The starting design was an antibody Fv, modelled against the C-terminal helix and tail of an acyl carrier protein from Campylobacter. The structures are computed, and every statement about binding is a prediction, with no measured affinity behind it.

Target: MTRAEFTAWLKKLNLDKKGLSAMTGLSYNSINNWNGENKPFPSWIRSWFENYEMAQKYKALKEALGD

Starting design: VH: EVKLQQSGAELVKPGASVKLSCTASGFPIINYIIHWVKQRPGQGLEWIGRIRPKTGEIKYDPKFQGKATITVDMYSNIAYLRLTSLTSEDTAVYYCGRFLIETIRFLWGAGTTVTVSS VL: DIELTQSPSSVPVTLGESVSISCRSSTSLLLDNGITALYWFLQRPGQSPQLLIYYVSDLVSGVSDRFSGSGSGTDFTLRISRVEAGDFGVYYCLQTPTTVPTFGSGTKLEIK

Predicted complex (target, then binder):
């Protein structure tokens, strides 16, 4: 995970670091310190973004078409 | 097995009204949006409207405001489409549909043909 | 009201060729949650409409990967590679998010 990729995920999902902090329970300062160099992004962050996207799509389908 | 069974073909005169039924089998209709779609002979699909039975929320395409009325009877598990002041423009097949979130597909009824003829 | 305009209205295609179908929306279909609520349907002759693609590019399970969707905002494309006999019919885009749902005008794919 690179800094550019992380920023692209946040933009794609219409999230910011504060929202990510609220959902993950990680401190804003910890998230803000991730740089992809001496403070690498967590190994799980890509999977988290992918699952969040799937969950958002599922919820939107249910709301619009399903129930 | 989930199904939507639609009422039979209707031959009606101009100016009359008709009420089409869509009976849900295998699921409680209260839990799901029911969609209604129109297709005139040789023409494209037109979304008429939909009802969310749990809340009673109904949305109509503006072209069908005043023409179509969507209702549901949760006890009989039937959705209805009422069409009023029928003209030749209302001659079409009318489909009801439900979205199957588990497979990301629509379940459609077989359609009800309405023919408006003098 | 959102209008969806498809082009072309019909296209004759030889089996094995590729084709692209366009859908243009009068208003952006991007939702606040980052989802673009644009769908593609195929209606084969005498059949009910079948959902092929949801959210611009997400392929429904069991639909051939010869189908792909792309686009953003107001401009969307359905691409069909190596057209097969089962691909003929009328293709519709559909929107759901910002007003009442609307089908596009339709594009008929015909054998040449």
């Amino acid at each position: 995970m690179t800094r550019a990729e992380f920023t692209a995920w946040l933009k794609k999902l219409n999230l910011d670091k504060k929202g990510l902090s609220a959902m993950t329970g990680l401190s804003y300062n910890s998230i803000n310190n991730w740089n992809g160099e001496n403070k690498p992004f967590p190994s799980w962050i890509r999977s988290w973004f992918e699952n969040y996207e799937m969950a958002q799509k599922y919820k939107a389908l249910k709301e619009a078409l399903g129930d | 097995e989930v199904k939507l069974q639609q009422s039979g073909a209707e031959l009606v005169k101009p100016g009359a009204s008709v009420k089409l039924s869509c009976t849900a089998s295998g699921f409680p209709i209260i839990n799901y949006i029911i969609h209604w779609v129109k297709q005139r002979p040789g023409q494209g699909l037109e979304w008429i409207g939909r009802i969310r039975p749990k809340t009673g929320e109904i949305k109509y395409d503006p072209k069908f405001q005043g023409k179509a009325t969507i209702t549901v009877d949760m006890y009989s598990n039937i959705a209805y489409l009422r069409l009023t002041s029928l003209t030749s423009e209302d001659t079409a097949v009318y489909y009801c549909g439900r979205f199957l979130i588990e497979t990301i597909r629509f379940l459609w009824g077989a359609g009800t043909t309405v023919t408006v003829s003098s | 009201d959102i209008e969806l305009t498809q082009s072309p209205s019909s296209v004759p295609v030889t089996l094995g060729e590729s084709v692209s179908i366009s859908c243009r929306s009068s208003t952006s279909l991007l939702l606040d949650n980052g989802i673009t609520a644009l769908y593609w349907f195929l209606q084969r002759p005498g059949q009910s409409p079948q959902l092929l693609i949801y959210y611009v590019s997400d392929l429904v399970s069991g639909v051939s990967d010869r189908f792909s969707g792309s686009g953003s905002g107001t401009d969307f494309t359905l691409r069909i590679s190596r057209v097969e006999a089962g691909d003929f019919g009328v293709y519709y885009c559909l929107q759901t998010p910002t007003t009442v749902p609307t089908f596009g005008s339709g594009t008929k794919l015909e054998i040449k």

Binder residues carry H: or L: for the heavy or light chain, numbered sequentially along each, and target residues have no prefix. H:F99 and L:Y39 packed on both L61 and L65, with other hydrophobic side chains around them. H:I33, H:H35 and H:R52 hydrogen-bonded to the backbone where the helix ran into the tail. Further up the helix, L:D58 formed a salt bridge with K57. Each variant was compared with the parent, the best design up to that point.

H:F99->Y + L:Y55->V + L:T96->M altered a ring packed on L61, L65 and G66, another on K57 and L61, and a threonine grazing A64 and L65. The variant was inferior by the score. The methionine packed on A64 and L65, but the new tyrosine lost G66 and the valine kept only K57. No single change could be blamed.

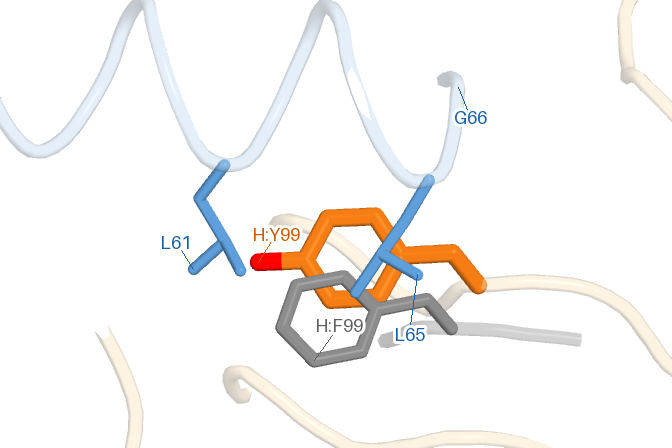
H:F99->Y beside L61, L65 and G66, with the old side chain gray, the new one orange and target residues blue. The close-ups each come from a single predicted structure, whose polar contacts are dashed; some don't hold up in repeat predictions, and the text doesn't count them.

H:I33->G + L:L30->V removed a CDR-H1 side chain resting on L65 and G66 and shortened one with no steady target contact. Predicted affinity rose, and this became the parent. The glycine kept the backbone hydrogen bond to G66, while L:T96 now packed on A64 and L65 and L:N33 on Q56. Less bulk may have let the helix settle differently, though the two changes were not separated.

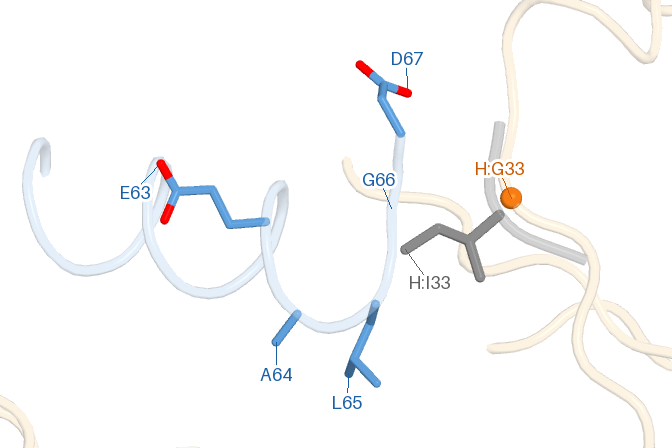
H:I33->G beside the target stretch from E63 to D67.

H:F99->V shrank the CDR-H3 ring that spanned L61, L65 and G66. This was predicted to impair binding. Valine reached only L65, and L:Y54 also lost L61, suggesting that this hydrophobic patch needed the reach of a large side chain.

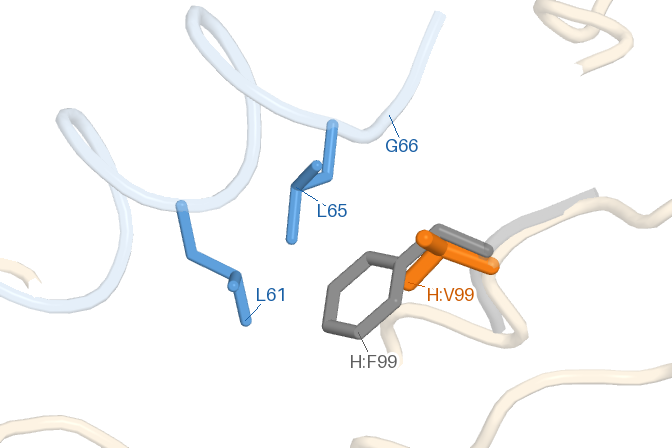
H:F99->V with L61, L65 and G66.

H:R50->S + L:D32->T + L:I35->T replaced residues that bonded to the A64 backbone, bonded through the main chain to N14, and packed on Q56 and K57, respectively. Predicted affinity fell. The N14 bond survived, but the serine had no steady contact, L:T35 only brushed K57, and H:R52 traded D67 for A64. Shortening either the arginine or the isoleucine could have been responsible.

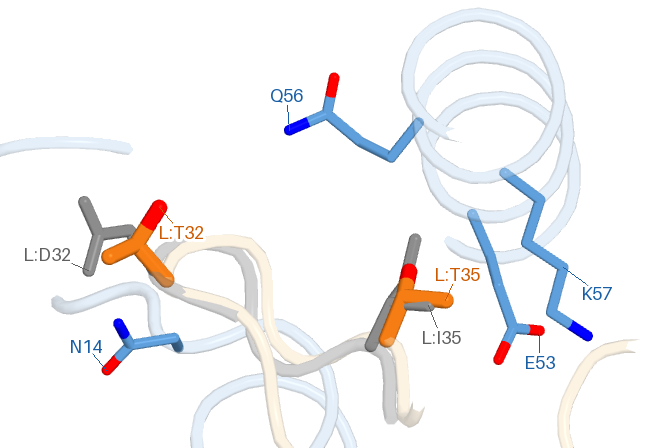
L:I35->T and L:D32->T near N14, E53, Q56 and K57.

H:F106->Y + L:D58->L added a hydroxyl to a ring on L65 and removed the salt-bridge partner of K57. The result was far inferior by the score, and the complex could not be modelled reliably. Burying a polar group and losing a charge pair were both plausible costs.

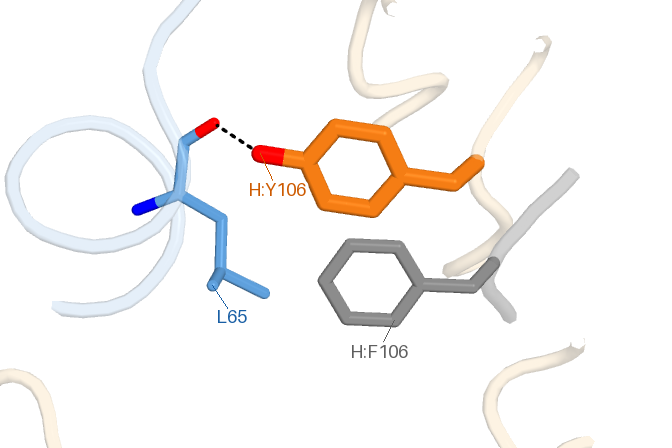
H:F106->Y next to L65.

H:I101->D put an acid where a CDR-H3 isoleucine had packed on Y58 and L61. The change was predicted to impair binding. The aspartate lost that packing and lay close to D67, whose like charge probably repelled it.

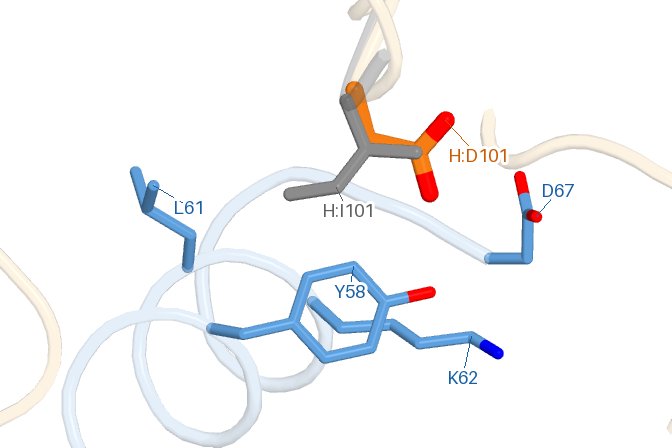
H:I101->D among Y58, L61, K62 and D67.

L:Y55->S cut back a CDR-L2 tyrosine that packed on K57 and L61 and bonded to both backbones. Predicted affinity rose, and the serine was carried forward. It touched only K57. Elsewhere, H:I101 regained K62 and new heavy-chain contacts formed with G66 and D67, although L:Y39 and L:T96 lost L65. The ring may have constrained how the helix sat, which also made its removal a doubtful explanation for the earlier result with valine.

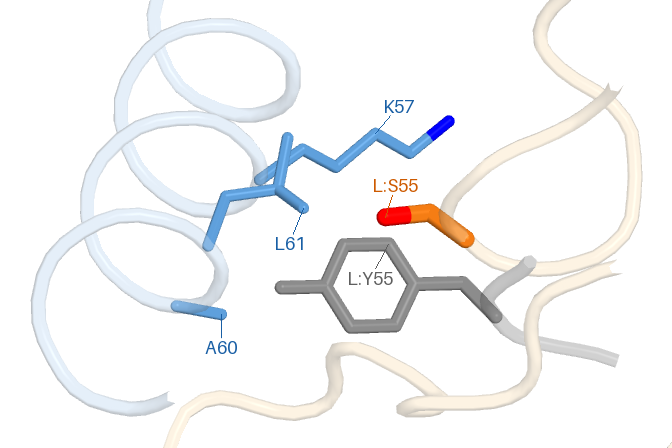
L:Y55->S beside K57, A60 and L61.

L:Y54->H + L:P97->R + L:P101->Y changed a framework residue on M54 and L61 and two CDR-L3 prolines, the first without steady contact and the second grazing L65. Superior by the score, this variant became the parent. The histidine kept L61, the arginine made no steady contact, and L:Y101 packed on A64 and bonded to its backbone. L:Y39 also recovered L65. The new tyrosine offered the most visible explanation, but was never tested alone.

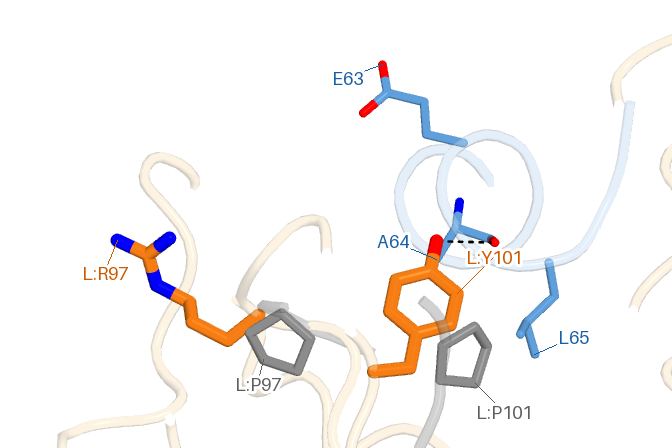
L:P101->Y and L:P97->R with E63, A64 and L65.

H:I101->T made the residue now lying on Y58 and K62 smaller and more polar. Predicted affinity held about level, so the parent stayed. Threonine kept both contacts, though the bond from H:G33 to G66 lapsed. A neutral, branched side chain apparently sufficed here.

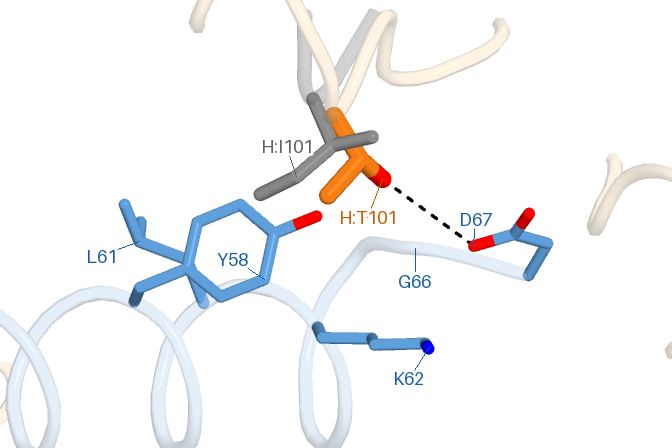
H:I101->T among Y58, L61, K62, G66 and D67.

L:D32->S removed the charge from the CDR-L1 residue bonded to N14. The variant was comparable by the score and was not kept. The bond persisted, as expected of one made through the main chain.

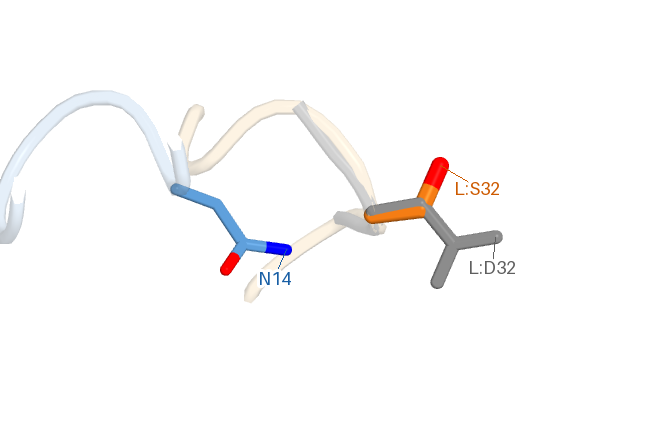
L:D32->S next to N14.

H:F106->Y + L:G34->D + L:Y101->G altered the ring on L65, a glycine skimming K12, L13 and N14, and the tyrosine holding A64. Predicted affinity fell sharply, and no dependable binding pose emerged. Any of the three could have contributed, although H:F106->Y had now appeared in two such collapses.

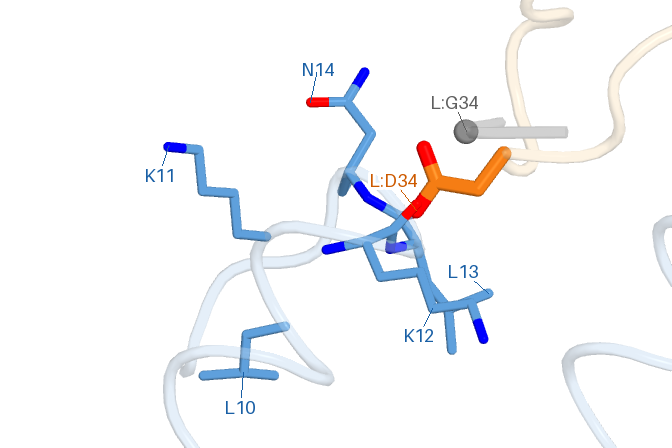
L:G34->D, laid onto the parent's pose, beside the target stretch from L10 to N14.

L:H54->T replaced the framework histidine packed on L61. It made little difference to predicted binding, and the histidine stayed. Threonine still touched L61, although H:F106 lost L65, so a ring seemed unnecessary at this position.

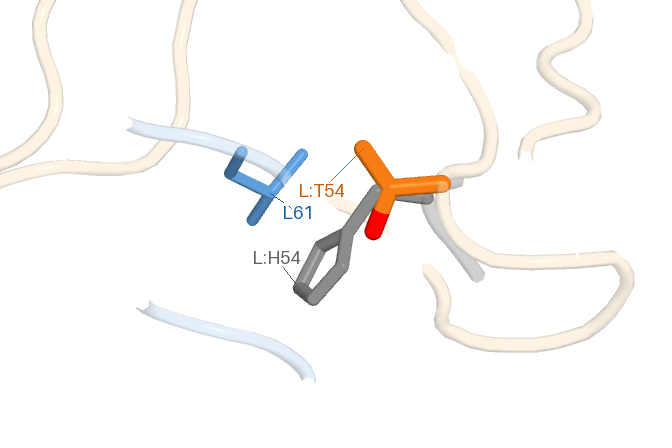
L:H54->T next to L61.

H:R52->N + L:G34->L shortened the arginine bonded to the E63 and D67 backbones and enlarged the glycine near K12 to N14. The pair was predicted to impair binding severely, and the model could not place the target with confidence. Asparagine may have been too short for the tail, or leucine too bulky for a close-lying loop.

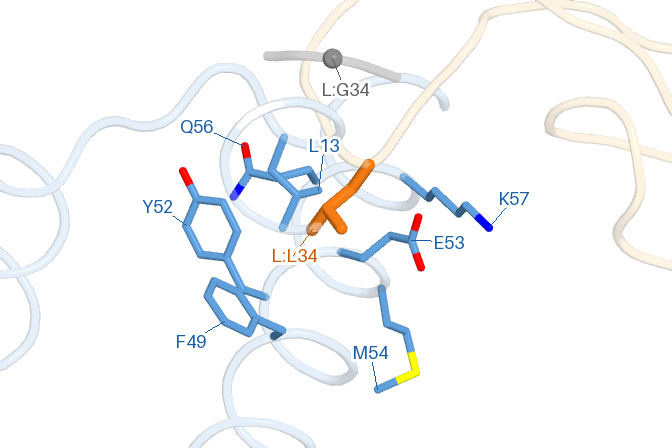
L:G34->L, laid onto the parent's pose, near L13, F49, Y52, E53, M54, Q56 and K57.

H:I101->W + L:N33->Q enlarged the residue on Y58 and K62 and lengthened one that packed on and bonded to Q56. This variant was inferior by the score. Tryptophan touched the same residues as isoleucine, while glutamine stayed against Q56 but moved its hydrogen bond to Y52. The contacts did not clearly explain the loss.

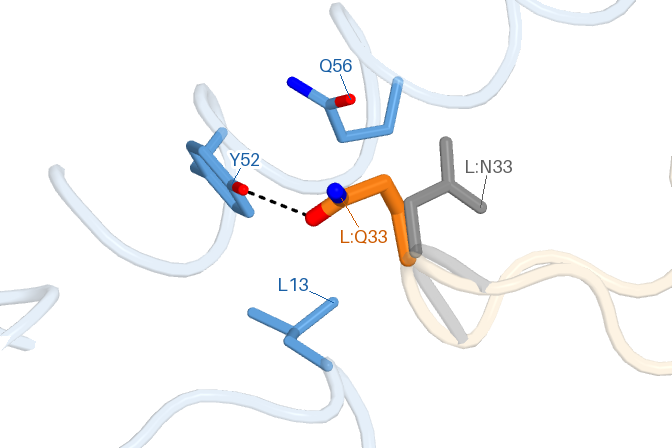
L:N33->Q with L13, Y52 and Q56.

L:D32->K reversed the charge of the residue bonded to N14. Predicted affinity was essentially unchanged, and the parent was retained. The main-chain bond remained, as it had with serine and threonine, suggesting that the side chain mattered little.

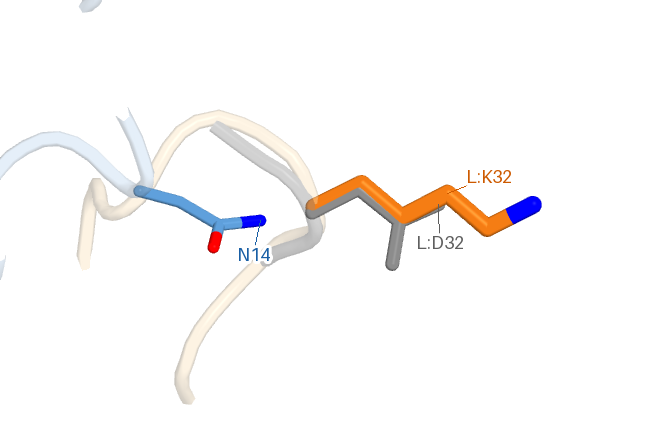
L:D32->K next to N14.

L:D58->W replaced the aspartate that packed on K57 and paired with its charge. Predicted affinity fell steeply. Tryptophan packed on M54 and K57, but the salt bridge was gone and L:N33 lost its packing on Q56. Hydrophobic contact apparently could not replace the charge pair, a reading that also fitted the variant carrying leucine here.

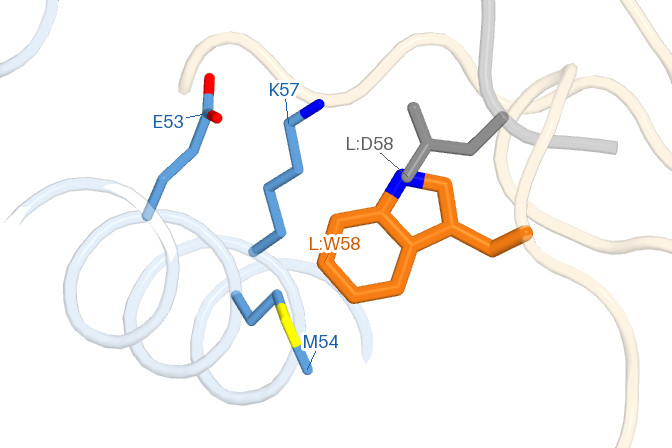
L:D58->W beside E53, M54 and K57.

The best design overall combined H:I33->G + L:L30->V + L:Y55->S + L:Y54->H + L:P97->R + L:P101->Y. It was far superior to the start by the score, and its interface was predicted with confidence.

Final design: VH: EVKLQQSGAELVKPGASVKLSCTASGFPIINYGIHWVKQRPGQGLEWIGRIRPKTGEIKYDPKFQGKATITVDMYSNIAYLRLTSLTSEDTAVYYCGRFLIETIRFLWGAGTTVTVSS VL: DIELTQSPSSVPVTLGESVSISCRSSTSLVLDNGITALYWFLQRPGQSPQLLIHSVSDLVSGVSDRFSGSGSGTDFTLRISRVEAGDFGVYYCLQTRTTVYTFGSGTKLEIK

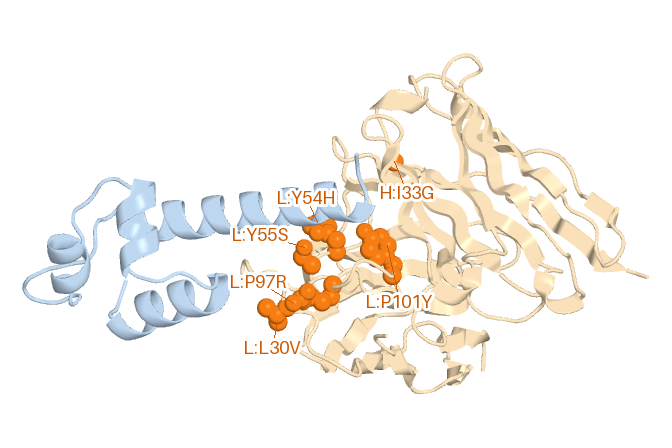
The whole final complex, with the target pale blue, the binder pale orange and side chains that differ from the start as orange spheres.

The predictions favored a hydrophobic cradle for L61 and L65, built from H:F99, H:I104, H:F106 and L:Y39, and an acid at L:D58 facing K57. Single changes supported the large ring at H:F99, that acid, and a small serine at L:S55. The best design also held the backbone from E63 to D67 with hydrogen bonds from H:G33, H:H35, H:R50, H:R52 and L:Y101, and met Q56 with L:N33 and L:I35. There was latitude at L:D32 and L:H54, and H:I101 tolerated threonine.

The clearest things to avoid were shrinking H:F99, putting an acid at H:I101 near D67, and trading the K57 salt bridge for hydrophobic bulk. A hydroxyl on H:F106, a side chain at L:G34 and shorter replacements for the CDR-H2 arginines were also suspect, though each appeared only alongside other changes.